The starting design is a 63-residue minibinder with three helices, set against a DUF4440 domain-containing protein from Mycobacteriaceae. Its first helix lies across the target's strands and reaches a neighboring helix, while its second adds contacts along one side.

Target sequence: MVTQEFPMNAEAALRRKVDAYLASIDAADSESGKELWETSERVSFIHPRGHEYGWDEVAKNFYGITMGATFSQRALRLDGEPRITVYNDAAVIEFEWTFVALRVDNGETLRSVGRESQVFIRAEEDWKLVHVHYSGPPVTGAGQGF

Starting design: MSDDKRELLEMKMERAKKYAKNPPDNRPKLMYTIGQIVALVAADDDDDEEVIFKLYEFFRELQ

Computed backbone of the complex, before any changes:
């Protein structure tokens, strides 16, 4: 009899990883991020302020500066259910989000919405985050977008 | 309190309730989040009775 344990458990495990991601952003905490991310040179993060190559840059530039130094408080929420697609030893997760934060530079609230894709790889009995790309909502103005 | 700051407060309260349901592993995250909630409320106008009521209800739900 062929067990289907991996297919049945993968979506639940990946949903827990997305929850861990949200918590790591809320806290701007690269230490909790170490348990989520593959902490190697082959991970990457594309975001509107830059492109991080390798875990050291993700930790320093995204967690430390873009999230940590820029905002004194952060809250990240999924809007709706994530779309999870599993390809044997890899998975793609797609979702929309709402981010609300307090800016350090002026004390004002920032509210933003966007779209995100994440790539996980299977590492033995676990999943590790290897890539994030997020952007704002689709453009709607005439002559915008390419 | 502005609408966006109220939304931030509500998002923090929901996160704290989630952390409280699994308390042994989430205690540092819970305490950090409670501190942020208190800071948001303390920085706001003392006359906002709706915010104070939300805070009361939040702590009652956190048991």
């Amino acid at each position: 009899m062929v067990t289907q344990e991996f297919p049945m458990n993968a979506e639940a495990a990946l949903r827990r990883k997305v929850d861990a991601y949200l918590a790591s952003i809320d806290a701007a905490d690269s230490e909790s991020g170490k348990e989520l991310w593959e902490t190697s040179e082959r991970v990457s993060f594309i975001h509107p302020r830059g492109h991080e190559y390798g875990w050291d840059e993700v930790a320093k530039n995204f967690y430390g500066i873009t999230m940590g130094a820029t905002f004194s408080q952060r809250a990240l929420r999924l809007d709706g259910e994530p779309r999870i697609t599993v390809y044997n030893d890899a998975a793609v997760i797609e979702f929309e989000w709402t981010f609300v934060a307090l800016r350090v530079d002026n004390g004002e609230t920032l509210r933003s919405v966007g779209r995100e894709s994440q790539v996980f790889i299977r590492a033995e009995e676990d999943w590790k985050l290897v890539h994030v790309h997020y952007s704002g909502p689709p453009v709607t103005g005439a002559g915008q977008g390419f | 309190m502005s609408d966006d700051k109220r939304e931030l407060l509500e998002m923090k309260m929901e996160r704290a309730k989630k952390y409280a349901k699994n308390p042994p592993d989430n205690r540092p995250k819970l305490m950090y989040t409670i501190g942020q909630i208190v800071a948001l409320v303390a920085a706001d106008d003392d006359d906002d009775e709706e915010v104070i009521f939300k805070l009361y209800e939040f702590f009652r739900e956190l048991q």

The binder's E7 forms salt bridges with the target's R77 and R111. Beside it, binder L8 and M11 cover a nonpolar patch around target A75 and V100, and farther along, binder R15 and K18 pair with target D26 and D19. All structures and outcomes here are model predictions, untested by experiment.

## Trial 1: Positions 36 and 39

Q36D+A39R probably leaves the binder holding the target about as tightly, going by the prediction. Both positions sit on the second helix, facing target Q73. The hydrogen bond from position 36 uses the binder's backbone, which may be why it survives a change of side chain. R39 only grazes Q73, as alanine did. The starting design remains the running best.

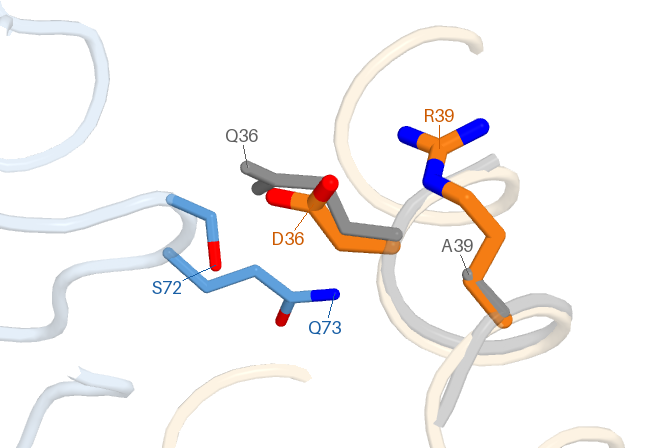
Q36D+A39R near target S72 and Q73, with old side chains in gray, new ones in orange and target residues in blue. Only one of the repeated predictions is pictured each time, with dashes for its possible hydrogen bonds; the text follows the consensus of the predictions, so the two can differ.

## Trial 2: Positions 12 and 61

The way I read the prediction, K12Y+E61K is a non-event for binding. Tyrosine keeps the lysine's hydrogen bond to the backbone of target R74 and rests against R74 and A75. Position 61, on the third helix, makes no lasting target contact either way. The added contact brings no clear benefit, and neither substitution is kept.

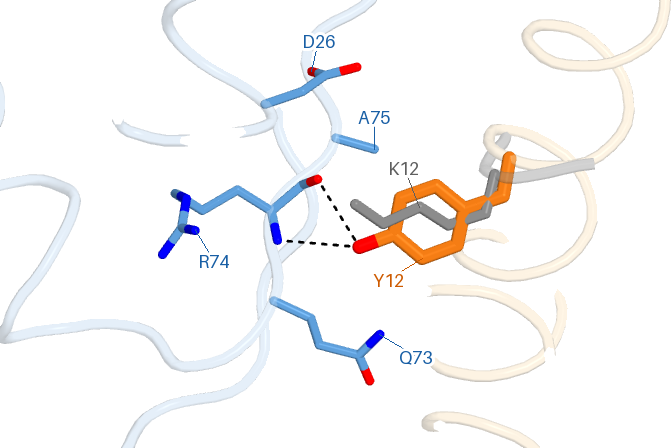
K12Y beside target Q73, R74 and A75.

## Trial 3: Positions 7, 8, 19 and 32

When you put E7W+L8T+Y19S+Y32W into the binder, predicted affinity falls sharply. The model can no longer place the binder reliably. Tryptophan cannot replace E7's salt bridges, and threonine offers less nonpolar surface than L8 to target V100 and L102. Either could matter, though the changes near target A23 and A27 may contribute too.

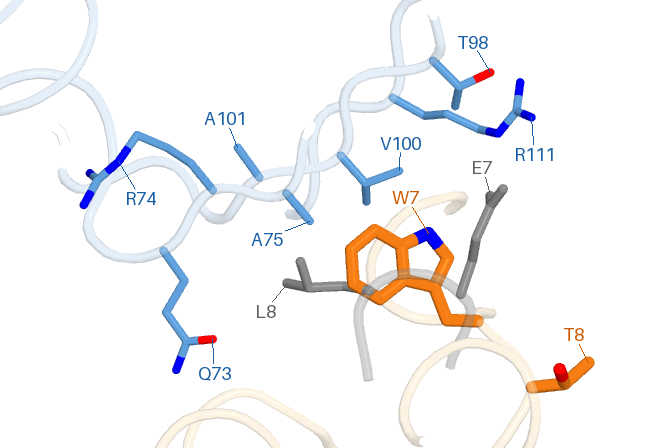
L8T and E7W, overlaid on the earlier pose, near target A75, V100 and R111.

## Trial 4: Positions 4 and 26

D4E+N26Y probably leaves the binder gripping the target more tightly in the model. Glutamate reaches one carbon farther than aspartate, and it adds a hydrogen bond to target T109 while still touching R111. Y26 has no lasting target contact. Elsewhere, binder R15 trades its hydrogen bond to the target's L76 backbone for a salt bridge with D19. The longer reach is a plausible explanation, but the two substitutions are not separated. This becomes the running best.

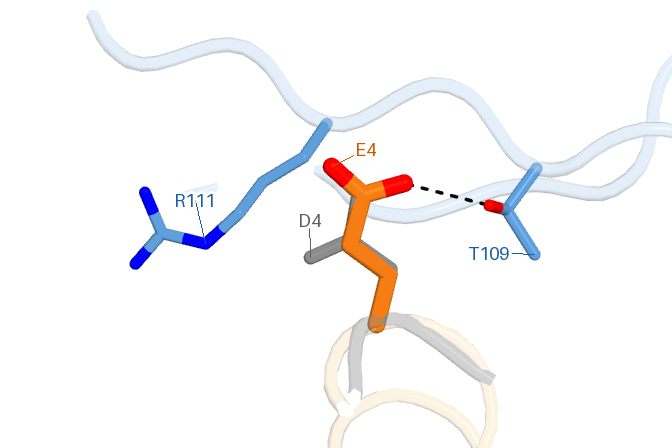
D4E beside target T109 and R111.

## Trial 5: Positions 5, 7, 19 and 36

As I see it, K5Q+E7A+Y19I+Q36H is a large predicted loss for binding. No dependable bound arrangement emerges. Alanine removes the charge that binder E7 presented to target R77 and R111, making it my main suspect, although K5's contacts with target L102 and T109 are also at stake.

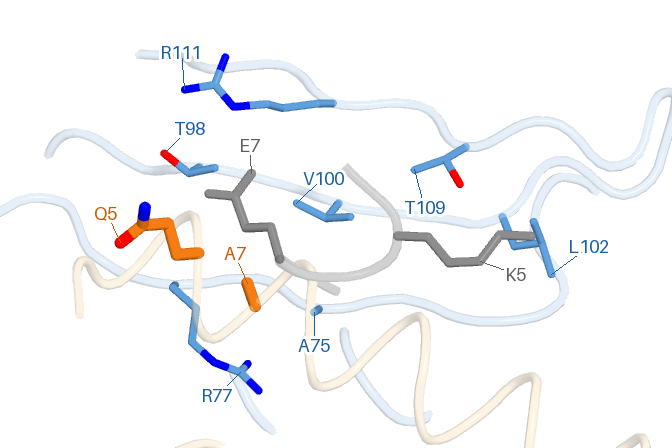
E7A and K5Q near target R77, L102, T109 and R111.

## Trial 6: Positions 5, 7, 8 and 40

Put K5L+E7A+L8F+L40M into the binder, and computed affinity drops steeply. The binder's placement is again uncertain. All the new side chains are nonpolar, and three of the positions bordered target L102. A greasier face apparently does not make up for E7's missing charge, and phenylalanine may also fit poorly where L8 sat.

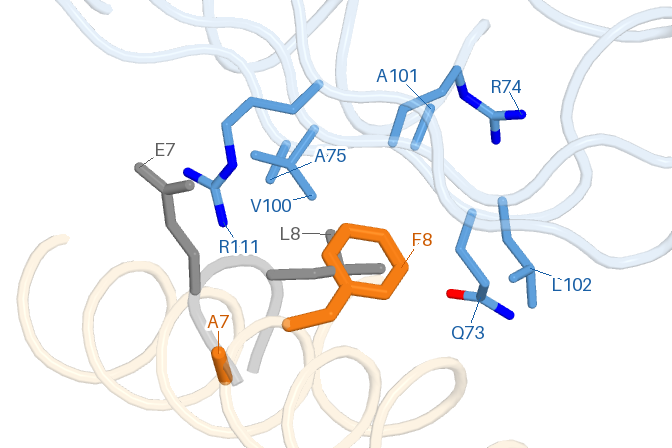
L8F and E7A near target A75, V100, L102 and R111.

## Trial 7: Positions 4 and 5

E4I+K5Q is predicted to leave the binder less tightly bound. Isoleucine still touches target T109 and R111, but its side chain cannot hydrogen bond to T109. Glutamine keeps K5's contact with T109 and loses L102, while binder R15 lets go of target D19. The lost polar contacts could explain the decline.

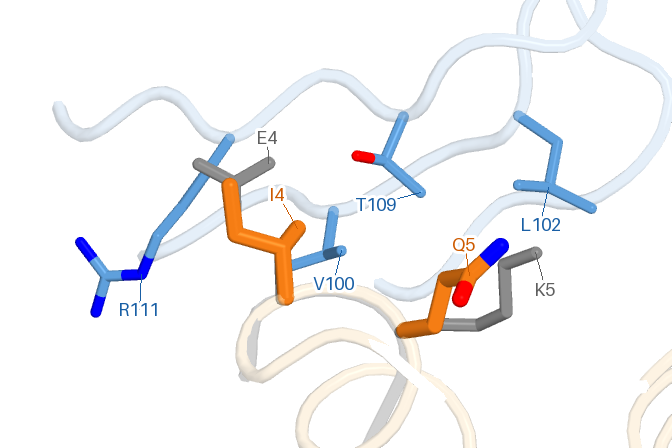
E4I+K5Q beside target L102, T109 and R111.

## Trial 8: Positions 4, 7, 12 and 18

To my eye, E4D+E7R+K12E+K18R is a major loss for modelled binding. The model finds no convincing way to seat this variant. Two charges are reversed: R7 would face the target's own R77 and R111, and E12 replaces the lysine that donated a hydrogen bond to target R74's backbone. Repulsion between arginines is a likely contributor.

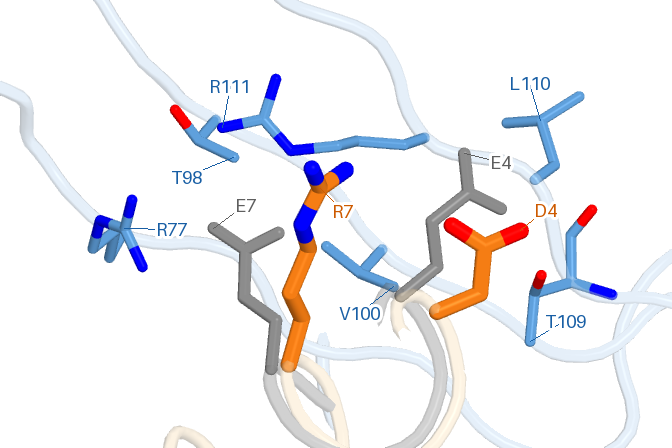
E7R and E4D, overlaid on the earlier pose, near target R77, T109 and R111.

## Trial 9: Positions 15 and 19

When you put R15Y+Y19I into the binder, expected affinity falls. Tyrosine at 15 retains contact with target A23 but gives up arginine's salt bridges to D19 and D26. Isoleucine loses the faint touch that binder Y19 had with A23. This acidic face of the target's helix seems to prefer a positive partner.

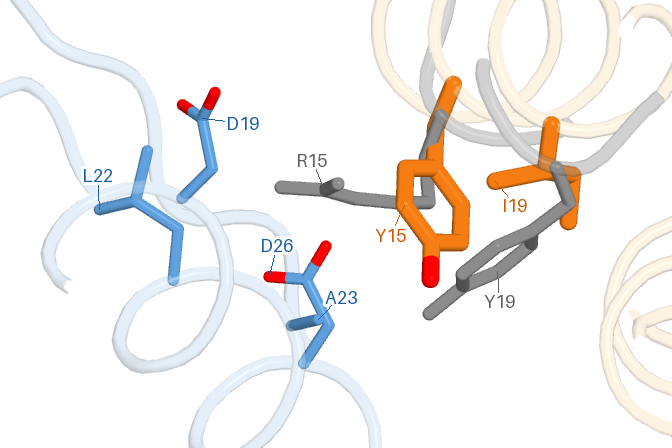
R15Y+Y19I facing target D19, A23 and D26.

## Trial 10: Positions 7 and 8

E7F+L8I probably leaves the binder far less tightly bound, according to the model. Phenylalanine lies against target A75, R77, T98 and V100, and isoleucine adds Q73 and A101 to leucine's contacts. But E7's salt bridges are gone, as is binder E4's hydrogen bond to target T109. I infer that broader packing is a poor trade for those polar interactions.

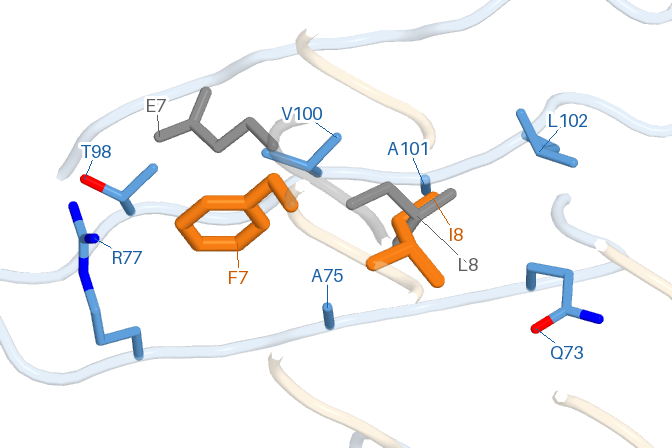
L8I and E7F among target A75, R77, T98, V100 and L102.

## Trial 11: Positions 19 and 40

The way I see it, Y19R+L40A is a heavy predicted loss for binding. The bound position becomes unreliable even with binder E7 intact. L40 reached from the second helix to target Q73 and L102, and alanine is probably too short to do so. Y19 only brushed target A23, but the arginine replacing it cannot be ruled out as a cause.

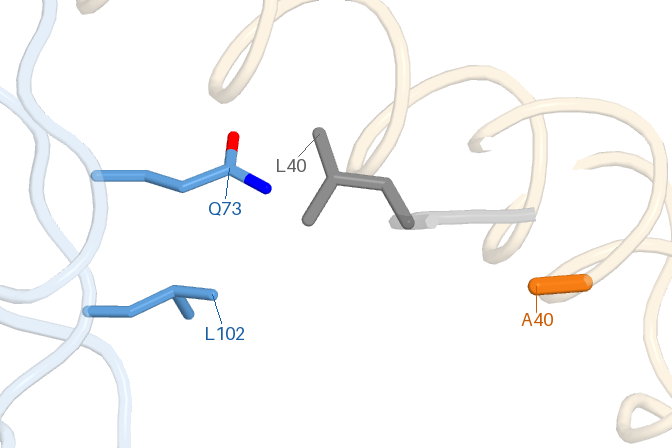
L40A, overlaid on the earlier pose, near target Q73 and L102.

## Trial 12: Positions 15, 18, 36 and 47

With R15K+K18F+Q36D+D47I in the binder, predicted affinity rises. K15 keeps the salt bridge to target D26, gives up D19 and A23, touches A75 and restores the hydrogen bond to L76's backbone. F18 rests against target D19 instead of pairing with its charge. D36 holds Q73 as before, and I47, in a loop, has no lasting target contact.

The binder's Y19 now hydrogen bonds to target D26, and its Y26 to the backbone of target A20. A snugger fit along the target's helix may explain the gain, though no single substitution can take the credit. All four carry forward in the new running best.

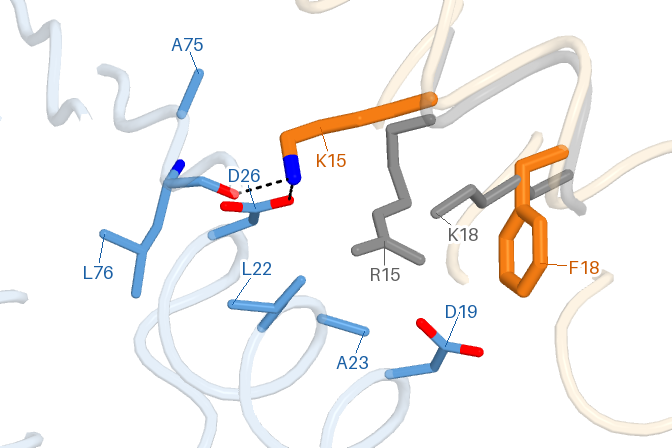
R15K and K18F near target D19, D26, A75 and L76.

## Trial 13: Positions 3, 12, 16 and 29

D3P+K12Q+A16G+K29A probably leaves modelled binding about as tight. Alanine loses binder K29's salt bridge to target D29, its hydrogen bond to S32 and its contact with A23 and A27. Q12 hydrogen bonds to target Q73 instead of R74, while positions 3 and 16 stay clear of the target. The contacts do not explain why these losses cost so little. The running best stands.

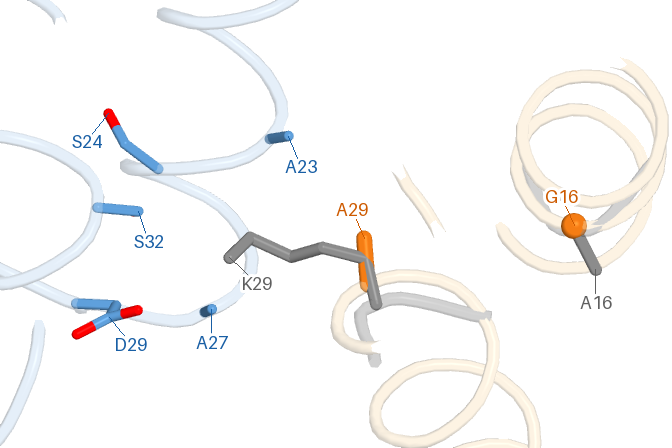
K29A and A16G near target A23, A27, D29 and S32.

## Trial 14: Positions 4, 8, 11 and 40

I read E4D+L8F+M11H+L40Q as a large loss for computed binding. The model cannot settle on a placement. Flexible M11, which lay over target A75, R77 and V100, becomes a polar ring, and neighboring L8 grows bulkier. Disrupting that nonpolar center is a plausible cause, alongside the shorter acid at 4 and the polar replacement for L40.

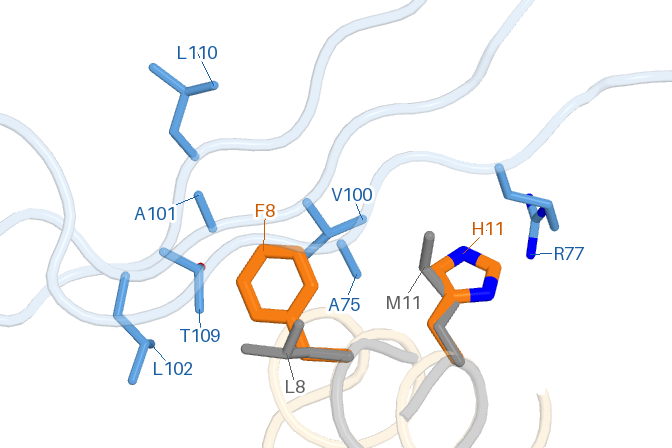
L8F and M11H, overlaid on the earlier pose, near target A75, V100 and L102.

## Trial 15: Positions 12 and 51

When you put K12Y+V51A into the binder, predicted affinity falls. Y12 keeps the hydrogen bond to target R74's backbone and leans on Q73, R74 and A75, but binder Y19 and Y26 lose their hydrogen bonds to the target's helix. K12Y was tolerated in trial 2, so the cause may be its new surroundings or V51A, which lies on the third helix, away from the target.

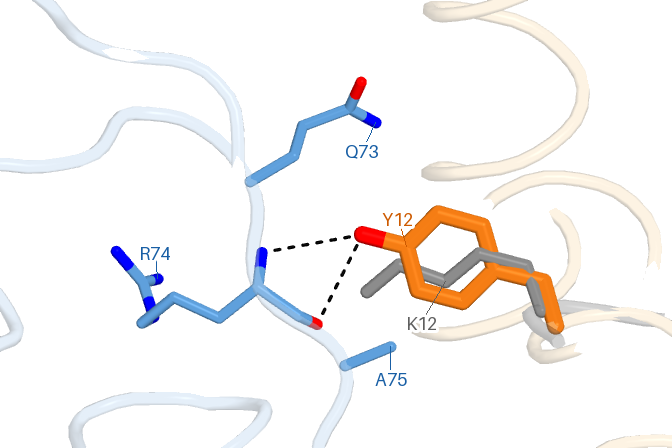
K12Y against target Q73, R74 and A75.

## Trial 16: Positions 7, 8, 11 and 15

E7Q+L8Y+M11A+K15R probably leaves the binder much less tightly bound, with no trustworthy placement in the prediction. Glutamine has glutamate's shape without the charge that suits target R77 and R111. Meanwhile, Y8 adds bulk and A11 removes it beside target V100. Arginine at 15 was accommodated in earlier designs, so I suspect it least.

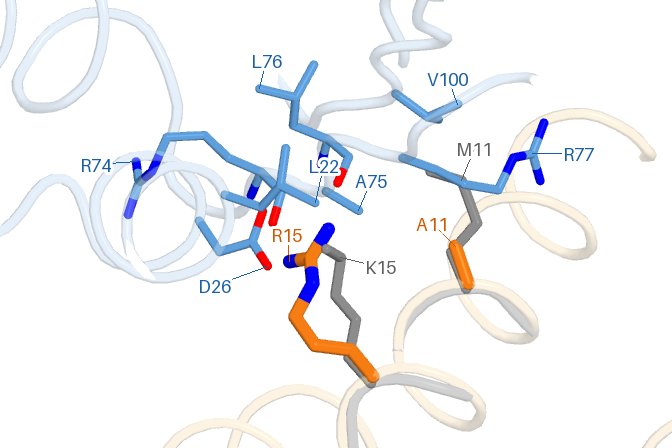
K15R and M11A, overlaid on the earlier pose, near target D26, L76 and V100.

## Trial 17: Positions 7 and 12

As I see it, E7R+K12R is a severe predicted loss for binding. The binder again lacks a clear seat. Arginine at 12 could in principle still donate a hydrogen bond to target R74's backbone. The likelier problem is R7, which puts a positive charge where glutamate paired with target R77 and R111.

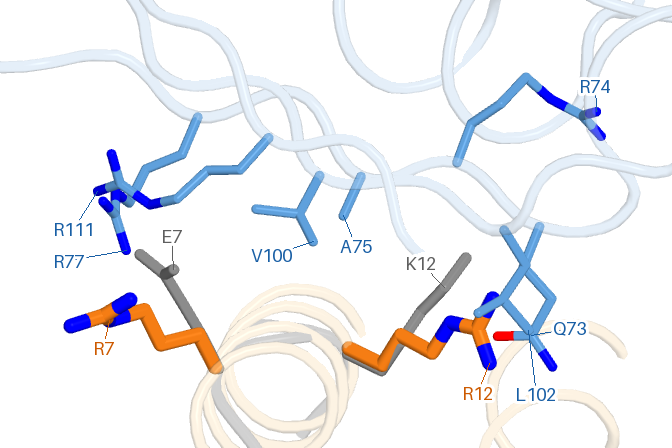
E7R+K12R, overlaid on the earlier pose, near target R74, R77 and R111.

## Trial 18: Positions 5, 11, 19 and 40

Put K5H+M11F+Y19W+L40F into the binder, and modelled affinity plunges. No reliable complex is predicted. Rigid rings replace flexible side chains that touched target L102, V100 and Q73, and may crowd the interface. Tryptophan also lacks the hydroxyl that binder Y19 could offer target D26.

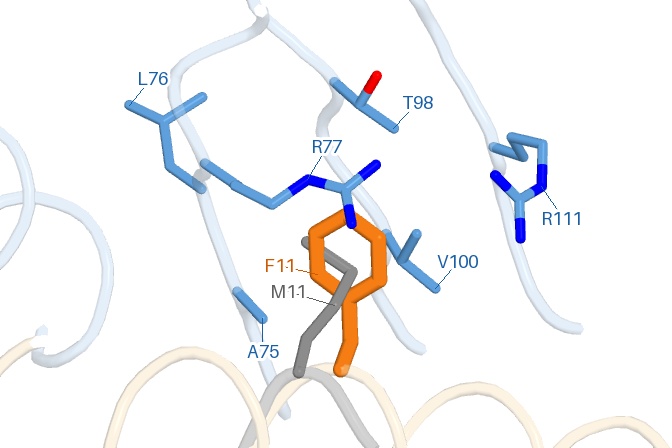
M11F near target A75, R77 and V100.

## What the target wants

The best design overall comes from trial 12 and carries D4E+R15K+K18F+N26Y+Q36D+D47I. It is predicted to bind better than the start, with a confidently modelled interface.

Final design: MSDEKRELLEMKMEKAKFYAKNPPDYRPKLMYTIGDIVALVAADDDIDEEVIFKLYEFFRELQ

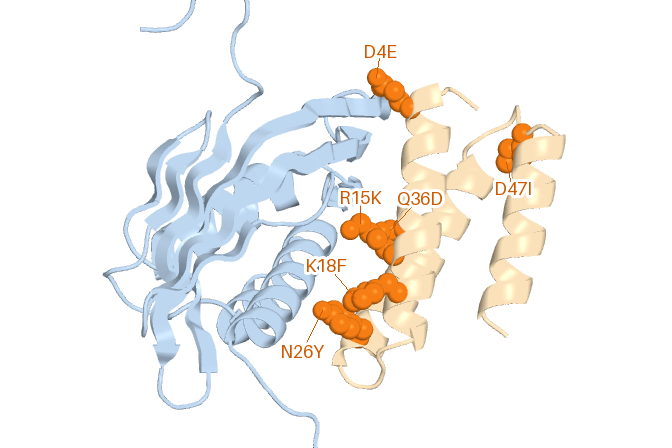
The final complex, with the target in pale blue, the binder in pale orange and side chains that differ from the start as orange spheres.

The predictions favor glutamate at binder position 7, facing target R77 and R111. Every variant that replaces it fares far worse, though each carries other changes too. With the same caveat, they favor medium-sized nonpolar side chains at 8, 11 and 40: leucine and methionine around target V100, and leucine beside Q73.

Around that center, the favored binder has E4 reaching target T109, a positive residue at 15 for target D26, and tyrosines at 19 and 26 that hydrogen bond to the target's helix. Binder positions 29 and 36 appear more forgiving. The predictions argue against removing or reversing the charge at 7, putting rings at 8, 11 or 40, and trading well-placed polar interactions for extra nonpolar contact.